Reading a Toxin Surface: Questions on an Antibody Fv and a RelE/ParE Family Protein

The target is a type II toxin-antitoxin system toxin of the RelE/ParE family, from Duganella. Its binding site poses a mixed chemical problem: greasy patches from helices and strands lie beside acidic and basic side chains, so a binder must fill the first without mishandling the charges of the second. The binder is an antibody Fv with a heavy chain (HC) and a light chain (LC), each numbered sequentially. All structures and binding outcomes here are predicted by computation; none has been measured.

Target sequence: MTLPITFDPAATADVVDAVHWYEGQRKGLGARFYAEMTRVVKLAAAHPLRYPLTQSDIRRISLHRFPYSIYFRVEPKRLVVLAVFHARRNPSRLTP
Starting design: VH: QVQLQESGPGLVAPSQSLSITCTVSGFPLRYYAINWVRQPPGKGLEWLGMIPPMDFVNYNSALKSRLSISKDNSKSQVFLKMNSLHTDDTARYYCARFNRKGMDYWGQGTTVTVSS VL: DIVLTQSPASLSASVGETVTITCRASGNIYGRFAWYQQKQGKSPQLLVYYASKLADGVPSRFSGSGSGTQYSLKINSLQPDDFGSYYCQHSYGTITFGGGTKLEIK

Here is the predicted structure of the unmutated complex.
Amino acid sequence: MTLPITFDPAATADVVDAVHWYEGQRKGLGARFYAEMTRVVKLAAAHPLRYPLTQSDIRRISLHRFPYSIYFRVEPKRLVVLAVFHARRNPSRLTP
Amino acid sequence: QVQLQESGPGLVAPSQSLSITCTVSGFPLRYYAINWVRQPPGKGLEWLGMIPPMDFVNYNSALKSRLSISKDNSKSQVFLKMNSLHTDDTARYYCARFNRKGMDYWGQGTTVTVSS
Amino acid sequence: DIVLTQSPASLSASVGETVTITCRASGNIYGRFAWYQQKQGKSPQLLVYYASKLADGVPSRFSGSGSGTQYSLKINSLQPDDFGSYYCQHSYGTITFGGGTKLEIK
């Protein structure tokens, strides 16, 4: 059973900025980023405990075609996306 | 040019429902987040909710049971519905675009008065 | 949810003065913090994001600072156009505004 997905406001902002940036690089690339990000979040929600912890109760899943990772927490009734970061970015804002 | 414009009913009776439309232009709604914020007369700003590109709507927890936010990307419109209105729901209602910089563009707002 | 306590609620000042508005969070918000200005009868406008970065077109006499639970907006050399209301806002876990500060001409 797939957990319901919630995005933290900061993670929503990460997605908006990434889509905007990729669309500025090439028409349609933002749409491809969005589609892969959505597919990967849904994969995490279907198998939430399969992905490794990075710190405390936060897990990570990486996109295949883009150098981004999705950071999320598994709660009893939902999956919460906390950040959508470029692979080289410091995840310090995830520290509890 | 980025623009947001709210359109609402003006006057609504208590216990009825409020529907407001935010029409956007100058950016593709599909890939942006839109917030709803209200301001009662003479009072501060209150966040109501946010609809992100991913259709995972966030609501103000105190109001969640009465709120519904939806959108139509093809029309560049975002919709706010609030049920079971009370006179305390009288306010100016804003929609605002959201990104990493915060709420960078706001509509001019539309005033809704809840009165008998 | 993390609550913002904004102070003062109102402030009178003269053109040319320097003022500071503060905002305290009930828990760590990790710099996910913004300031907005609202002139009488107008929509709010973004001034500061990420606690200290100025939004496009905002004069350098505005500055934001802070981290953890304590944040400030400083306005140097007040201009007539600066009078109005100011709101802090965090976006950690949820979105919440402070109660506002009304800055009035003395």

In the starting model, HC Met50, Met54, Phe56 and Phe98 cover apolar surface around the target's Phe7, Pro9 and Ala13, while HC Arg100 pairs with the target's Asp17. Each round tests one or two replacements on the baseline, meaning the best design so far.

Q: HC Ala33, in CDR-H1, makes only light contact with the target's Thr12 and Val16. If you tried HC A33I in the binder, what outcome for binding would you anticipate?
A: A decline is predicted, so the baseline keeps Ala33. Ile33 does rest against Thr12, but neighboring HC Tyr31 loses Val19 and Ala31, and HC Tyr32 loses its packing against Val16. The bulkier side chain probably disturbs its neighbors more than it helps.

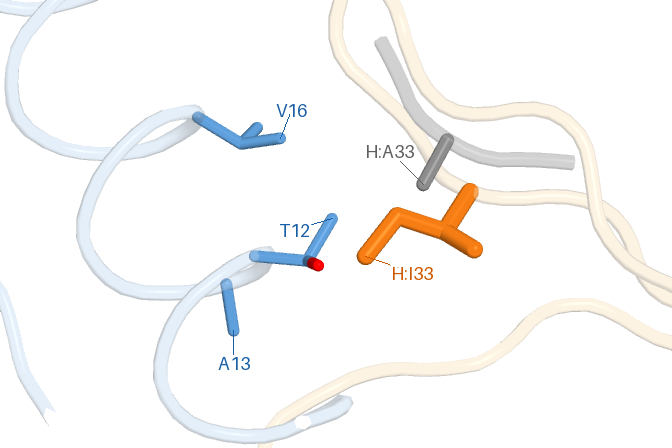
HC A33I near the target's Thr12, Ala13 and Val16, with the old side chain gray, the new one orange and the target's residues blue. Dashes in these pictures mark polar contacts in a single prediction; the text follows the consensus of the predictions, so the two can differ.

Q: LC Tyr30, in CDR-L1, lies against the target's Thr95. Is LC Y30K likely to be harmful to binding?
A: No, it is predicted to be beneficial, and Lys30 joins the baseline. Its side chain hydrogen-bonds to the backbone of Thr95 and lies along Arg93. That polar bond probably outweighs the awkwardness of placing one positive charge near another.

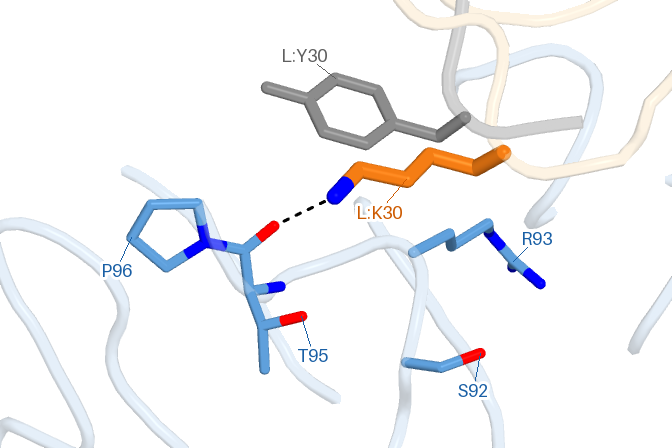
LC Y30K near the target's Ser92, Arg93, Thr95 and Pro96.

Q: HC Tyr31, in CDR-H1, packs against the target's Val19, Ala31 and Tyr34. Assess whether HC Y31F, which removes only a hydroxyl, damages binding to the target.
A: It doesn't; binding is predicted to hold steady, and the baseline stays as it was. Phe31 keeps Val19 and Ala31 and adds Glu23 and Gly30. The hydroxyl had no hydrogen bond to the target in this baseline, so its loss plausibly costs little.

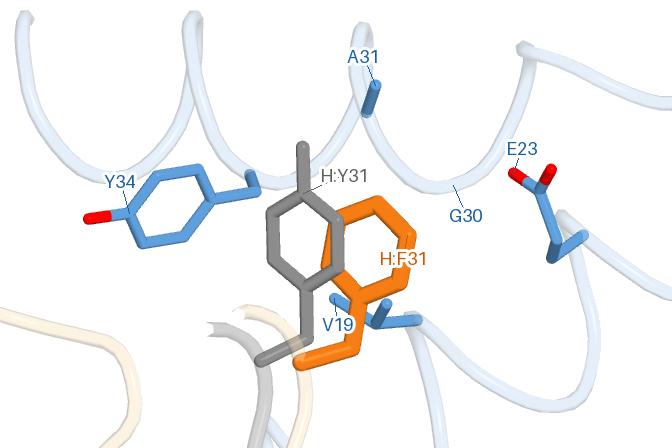
HC Y31F near the target's Val19, Glu23, Gly30, Ala31 and Tyr34.

Q: LC Arg32, in CDR-L1, sits against the target's Ala10; the salt bridge to Asp8 seen in the starting model is absent from the current baseline. Is this binder improved by LC R32T?
A: It appears not; no real change is predicted, and Arg32 stays. Thr32 has no steady contact with the target. The long, charged side chain was probably contributing little here, since only its contact with a small alanine was at stake.

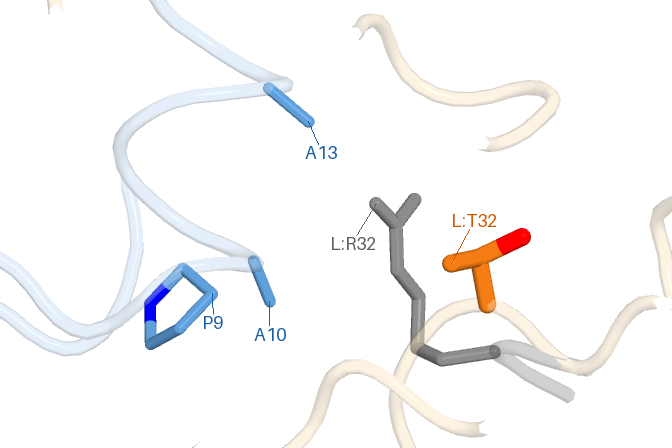
LC R32T near the target's Pro9, Ala10 and Ala13.

Q: HC Phe98, in CDR-H3, packs against the target's Pro9 and Ala13. Is HC F98I a neutral change as far as binding goes?
A: No, it is predicted to be detrimental, and Phe98 stays. Ile98 loses both partners and makes only a glancing contact with Val16. The likely reason is size: isoleucine is also apolar, but it is smaller than phenylalanine and lacks the flat ring.

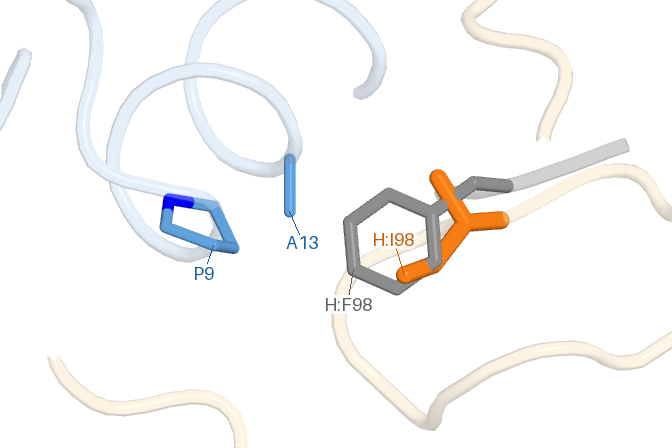
HC F98I near the target's Pro9 and Ala13.

Q: HC Phe56, in CDR-H2, covers the target's Ile5 and Phe7. If you tried HC F56Y in the binder, what outcome for binding would you anticipate?
A: Essentially no change is predicted, and Phe56 stays. Tyr56 covers the same two residues. The aromatic ring is kept, and the added hydroxyl forms no hydrogen bond to the target in the model, which fits a flat result.

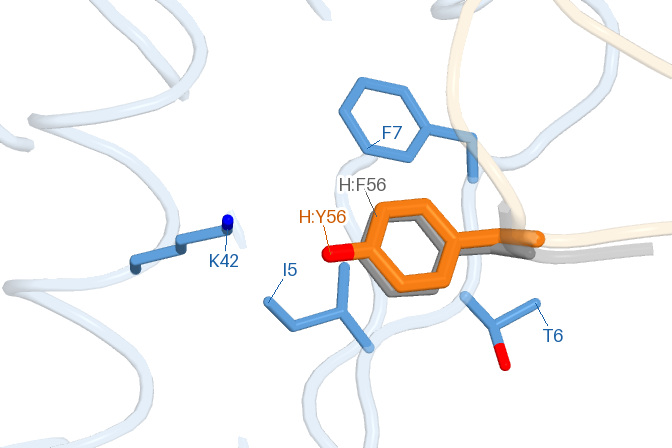
HC F56Y near the target's Ile5, Thr6, Phe7 and Lys42.

Q: Return to HC Tyr31, still packed against the target's Val19, Ala31 and Tyr34. Is HC Y31V, which removes the whole ring, likely to be harmful to binding?
A: No, it is predicted to be neutral, and Tyr31 stays. Val31 keeps Val19 and meets His20, while HC Tyr32 also packs against His20. HC Pro53, however, loses its contacts with Tyr34. A smaller apolar side chain seems able to serve at this position.

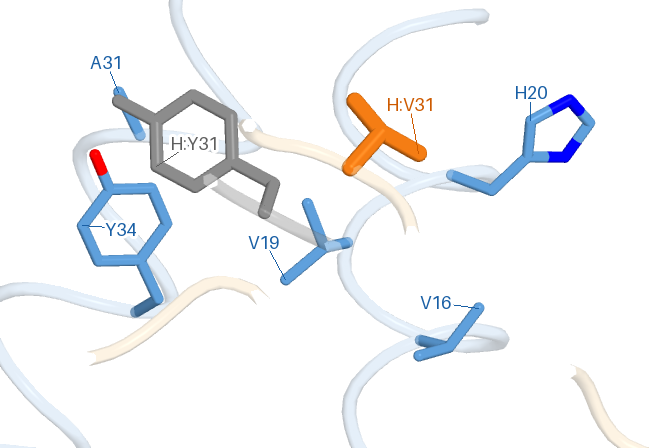
HC Y31V near the target's Val16, Val19, His20, Ala31 and Tyr34.

Q: HC Pro52, in CDR-H2, rests against the target's Thr12. Assess whether HC P52N damages binding to the target.
A: It doesn't; binding is predicted to improve, and Asn52 joins the baseline. Asn52 still packs against Thr12 and now hydrogen-bonds to it as well. A polar side chain probably suits the threonine's hydroxyl better than proline, which has no polar group in its side chain. Elsewhere, HC Tyr31 gains a hydrogen bond to Glu23, while HC Pro53 gives up Tyr34.

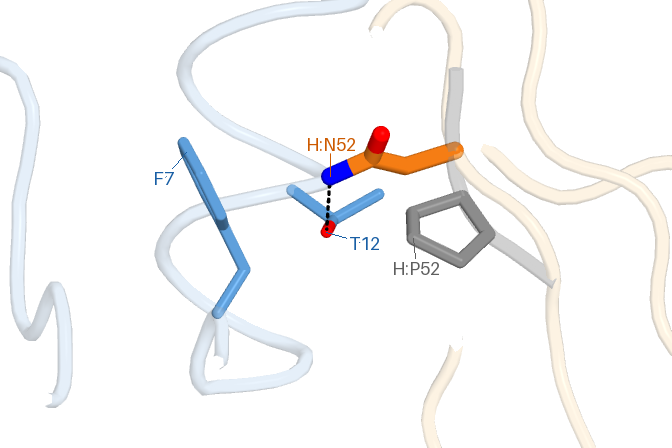
HC P52N near the target's Phe7 and Thr12.

Q: In this new baseline, HC Tyr31 hydrogen-bonds to the target's Glu23 and also packs against Val19, Gly30, Ala31 and Tyr34. Is this binder improved by HC Y31F?
A: It appears not; the prediction is about the same, and Tyr31 stays. Phe31 cannot make the Glu23 hydrogen bond but keeps most of the packing. That bond is probably worth little overall.

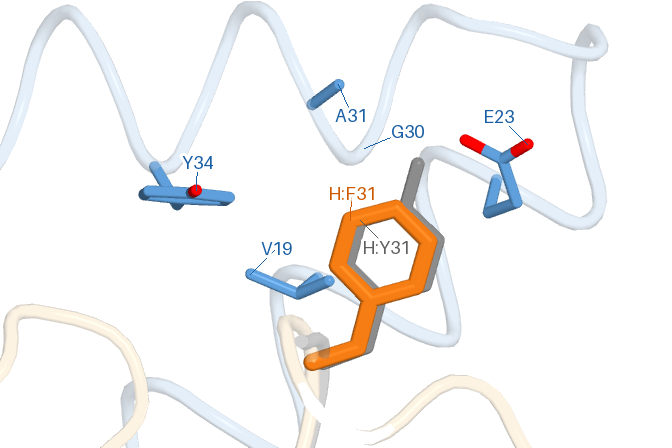
HC Y31F in the Asn52 baseline, near the target's Val19, Glu23, Gly30, Ala31 and Tyr34.

Q: HC Pro53, in CDR-H2, packs against the target's Val16, and HC Arg100, in CDR-H3, forms a salt bridge with Asp17. Is HC P53D + R100F a neutral change as far as binding goes?
A: No, it is predicted to be strongly detrimental, and both original residues stay. The model no longer settles on a reliable way of docking, so there are no new contacts to read. Losing the positive charge opposite Asp17 may contribute, but the two replacements came together and their shares are unknown.

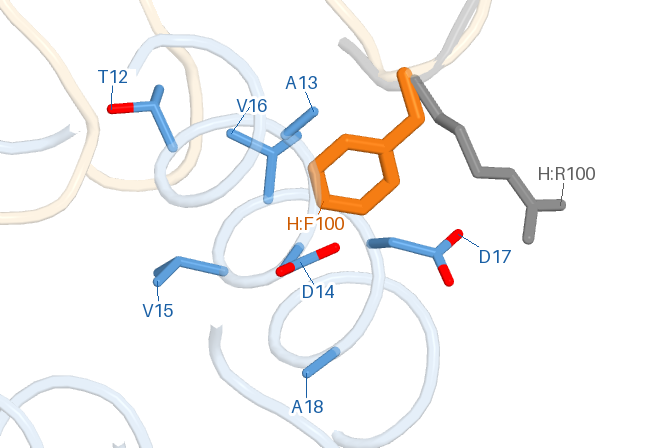
HC R100F laid onto the earlier design's pose, near the target's Asp14, Val16 and Asp17.

Q: HC Pro53 again packs against the target's Val16, and this time it changes alone. If you tried HC P53K in the binder, what outcome for binding would you anticipate?
A: A large decline is predicted, and Pro53 stays. Again the model offers no dependable placement. A long, charged side chain is probably a poor substitute for compact proline beside an apolar valine.

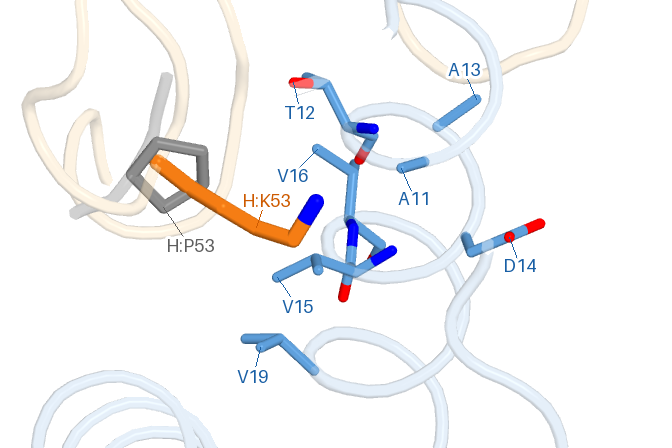
HC P53K laid onto the earlier design's pose, near the target's Thr12, Val16 and Val19.

Q: HC Met50, in CDR-H2, packs against the target's Pro9 and Thr12, and HC Arg100 holds its salt bridge with Asp17. Is HC M50N + R100Y likely to be harmful to binding?
A: Yes, it is predicted to be severely harmful, and both original residues stay. No trustworthy pose emerges. The pair removes an apolar side chain and a positive charge at once; either loss could matter, and this round cannot separate them.

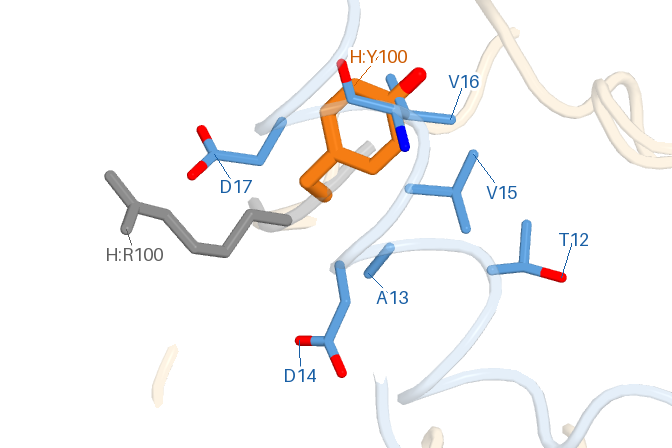
HC R100Y laid onto the earlier design's pose, near the target's Asp14, Val16 and Asp17.

Q: HC Asn52 hydrogen-bonds to the target's Thr12 and packs against it. Assess whether HC N52R damages binding to the target.
A: It does; binding is predicted to suffer badly, and Asn52 stays. Arg52 packs against Phe7 and Thr12, and its side chain hydrogen-bonds to the backbone of Phe7, but the bond to Thr12 is gone. These contacts do not explain so large a drop; the greater bulk and charge may carry a cost they don't show.

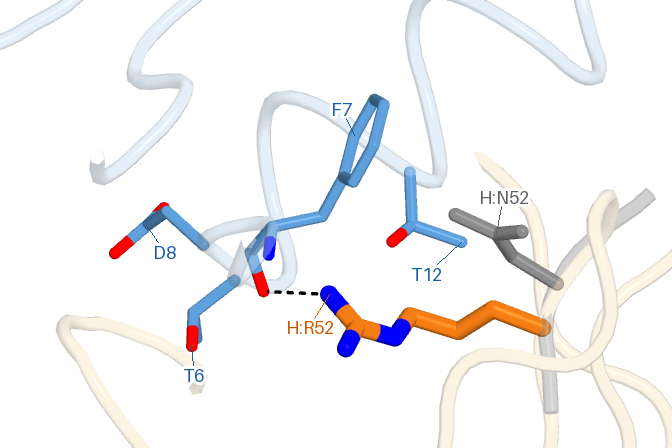
HC N52R near the target's Thr6, Phe7, Asp8 and Thr12.

Q: HC Phe56 now covers the target's Ile5, Phe7 and Val41, while LC Gly93, in CDR-L3, makes a backbone hydrogen bond to Asp8. Is this binder improved by HC F56P + LC G93Q?
A: It appears so, as a prediction, and both replacements join the baseline. Pro56 keeps Ile5 and Phe7, consistent with a compact apolar side chain suiting that patch. Gln93 only grazes Asp8 and Pro9. HC Pro53 regains Tyr34, and HC Asn52 reaches Phe7. Which replacement deserves the credit is unresolved.

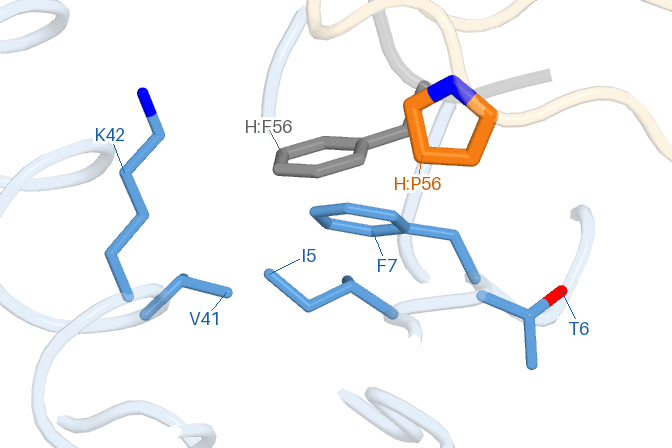
HC F56P near the target's Ile5, Phe7, Val41 and Lys42.

Q: HC Asn52 packs against the target's Phe7 and Thr12 and hydrogen-bonds to Thr12; HC Pro56 covers Ile5 and Phe7. Is HC N52S + P56E a neutral change as far as binding goes?
A: No, it is predicted to be detrimental, and Asn52 and Pro56 stay. Ser52 only skims Thr12. Glu56 packs against Thr6 and Phe7, and its side chain hydrogen-bonds to the backbone of Phe7, but it loses Ile5. HC Met54 also loses several contacts. Serine's shorter reach may be part of the cause, though the pair cannot be split.

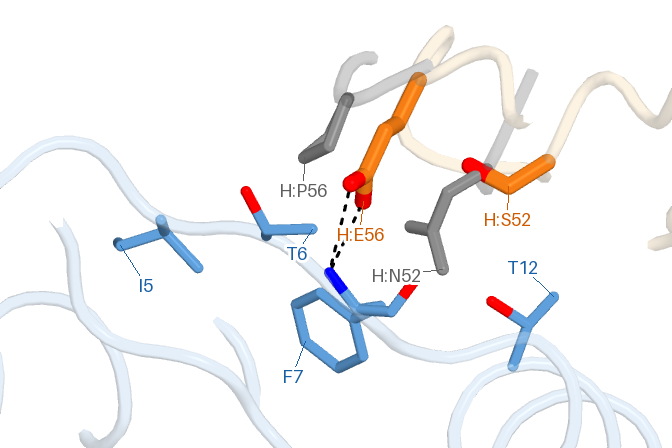
HC P56E and N52S near the target's Ile5, Thr6, Phe7 and Thr12.

Q: LC Gln93 lightly touches the target's Asp8 and Pro9. If you tried LC Q93D in the binder, what outcome for binding would you anticipate?
A: Essentially no change is predicted, and Gln93 stays. Asp93 has the same faint contacts. An acid near Asp8 might be expected to hurt, but this side chain probably engages the target too weakly for its charge to matter much.

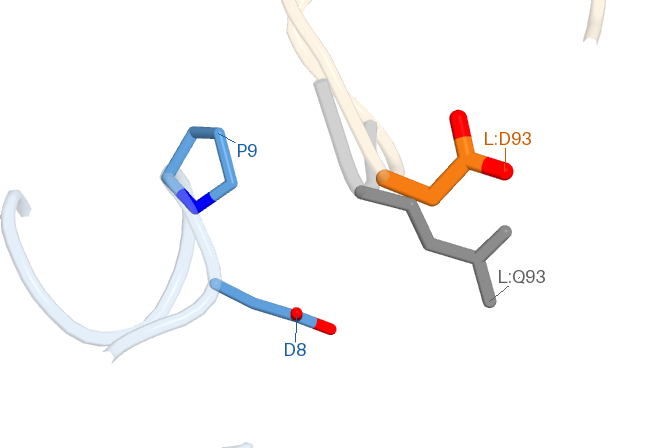
LC Q93D near the target's Asp8 and Pro9.

The best design overall therefore carries HC P52N + F56P and LC Y30K + G93Q, and it is predicted to bind far better than the starting design.

Final design: VH: QVQLQESGPGLVAPSQSLSITCTVSGFPLRYYAINWVRQPPGKGLEWLGMINPMDPVNYNSALKSRLSISKDNSKSQVFLKMNSLHTDDTARYYCARFNRKGMDYWGQGTTVTVSS VL: DIVLTQSPASLSASVGETVTITCRASGNIKGRFAWYQQKQGKSPQLLVYYASKLADGVPSRFSGSGSGTQYSLKINSLQPDDFGSYYCQHSYQTITFGGGTKLEIK

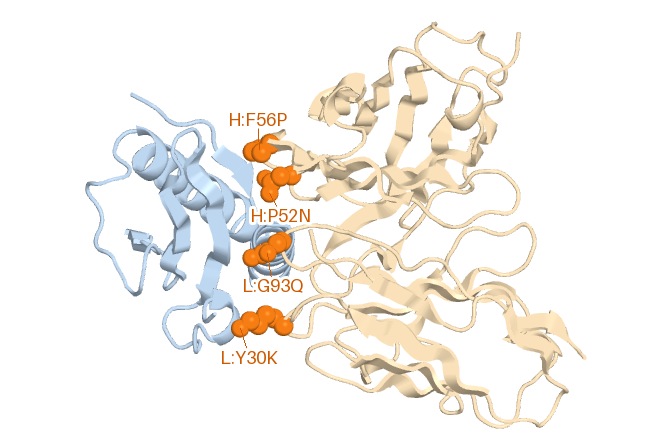
The whole final complex, with the target pale blue, the binder pale orange and the side chains that differ from the start shown as orange spheres.

What does this target want from a binder? The predictions favor apolar side chains over its greasy surface. At HC 98, phenylalanine against Pro9 and Ala13 is preferred to isoleucine. At HC 56, phenylalanine and tyrosine do equally well over Ile5 and Phe7, and proline fits the best design, though it arrived with a second replacement. HC 31 accepts tyrosine, phenylalanine or valine near Val19. HC Met50 and Met54 also cover apolar surface, but neither was tested alone.

Compactness matters in places. HC 33 favors alanine over isoleucine, and HC 53 favors proline over lysine. HC 52 favors asparagine, which can both pack against Thr12 and hydrogen-bond to it; proline is weaker and arginine far worse.

For charge, keeping HC Arg100 opposite the acidic Asp14 and Asp17 is the cautious choice, since both pairs that removed it were predicted to fail badly, though neither isolates its role. LC Lys30 is favored for its hydrogen bonding to the backbone near Thr95. LC 32 and LC 93 look more forgiving, as threonine at the first and aspartate at the second changed little.

Above all, the predictions advise against putting a long, charged side chain at HC 52 or 53, or shrinking HC Phe98.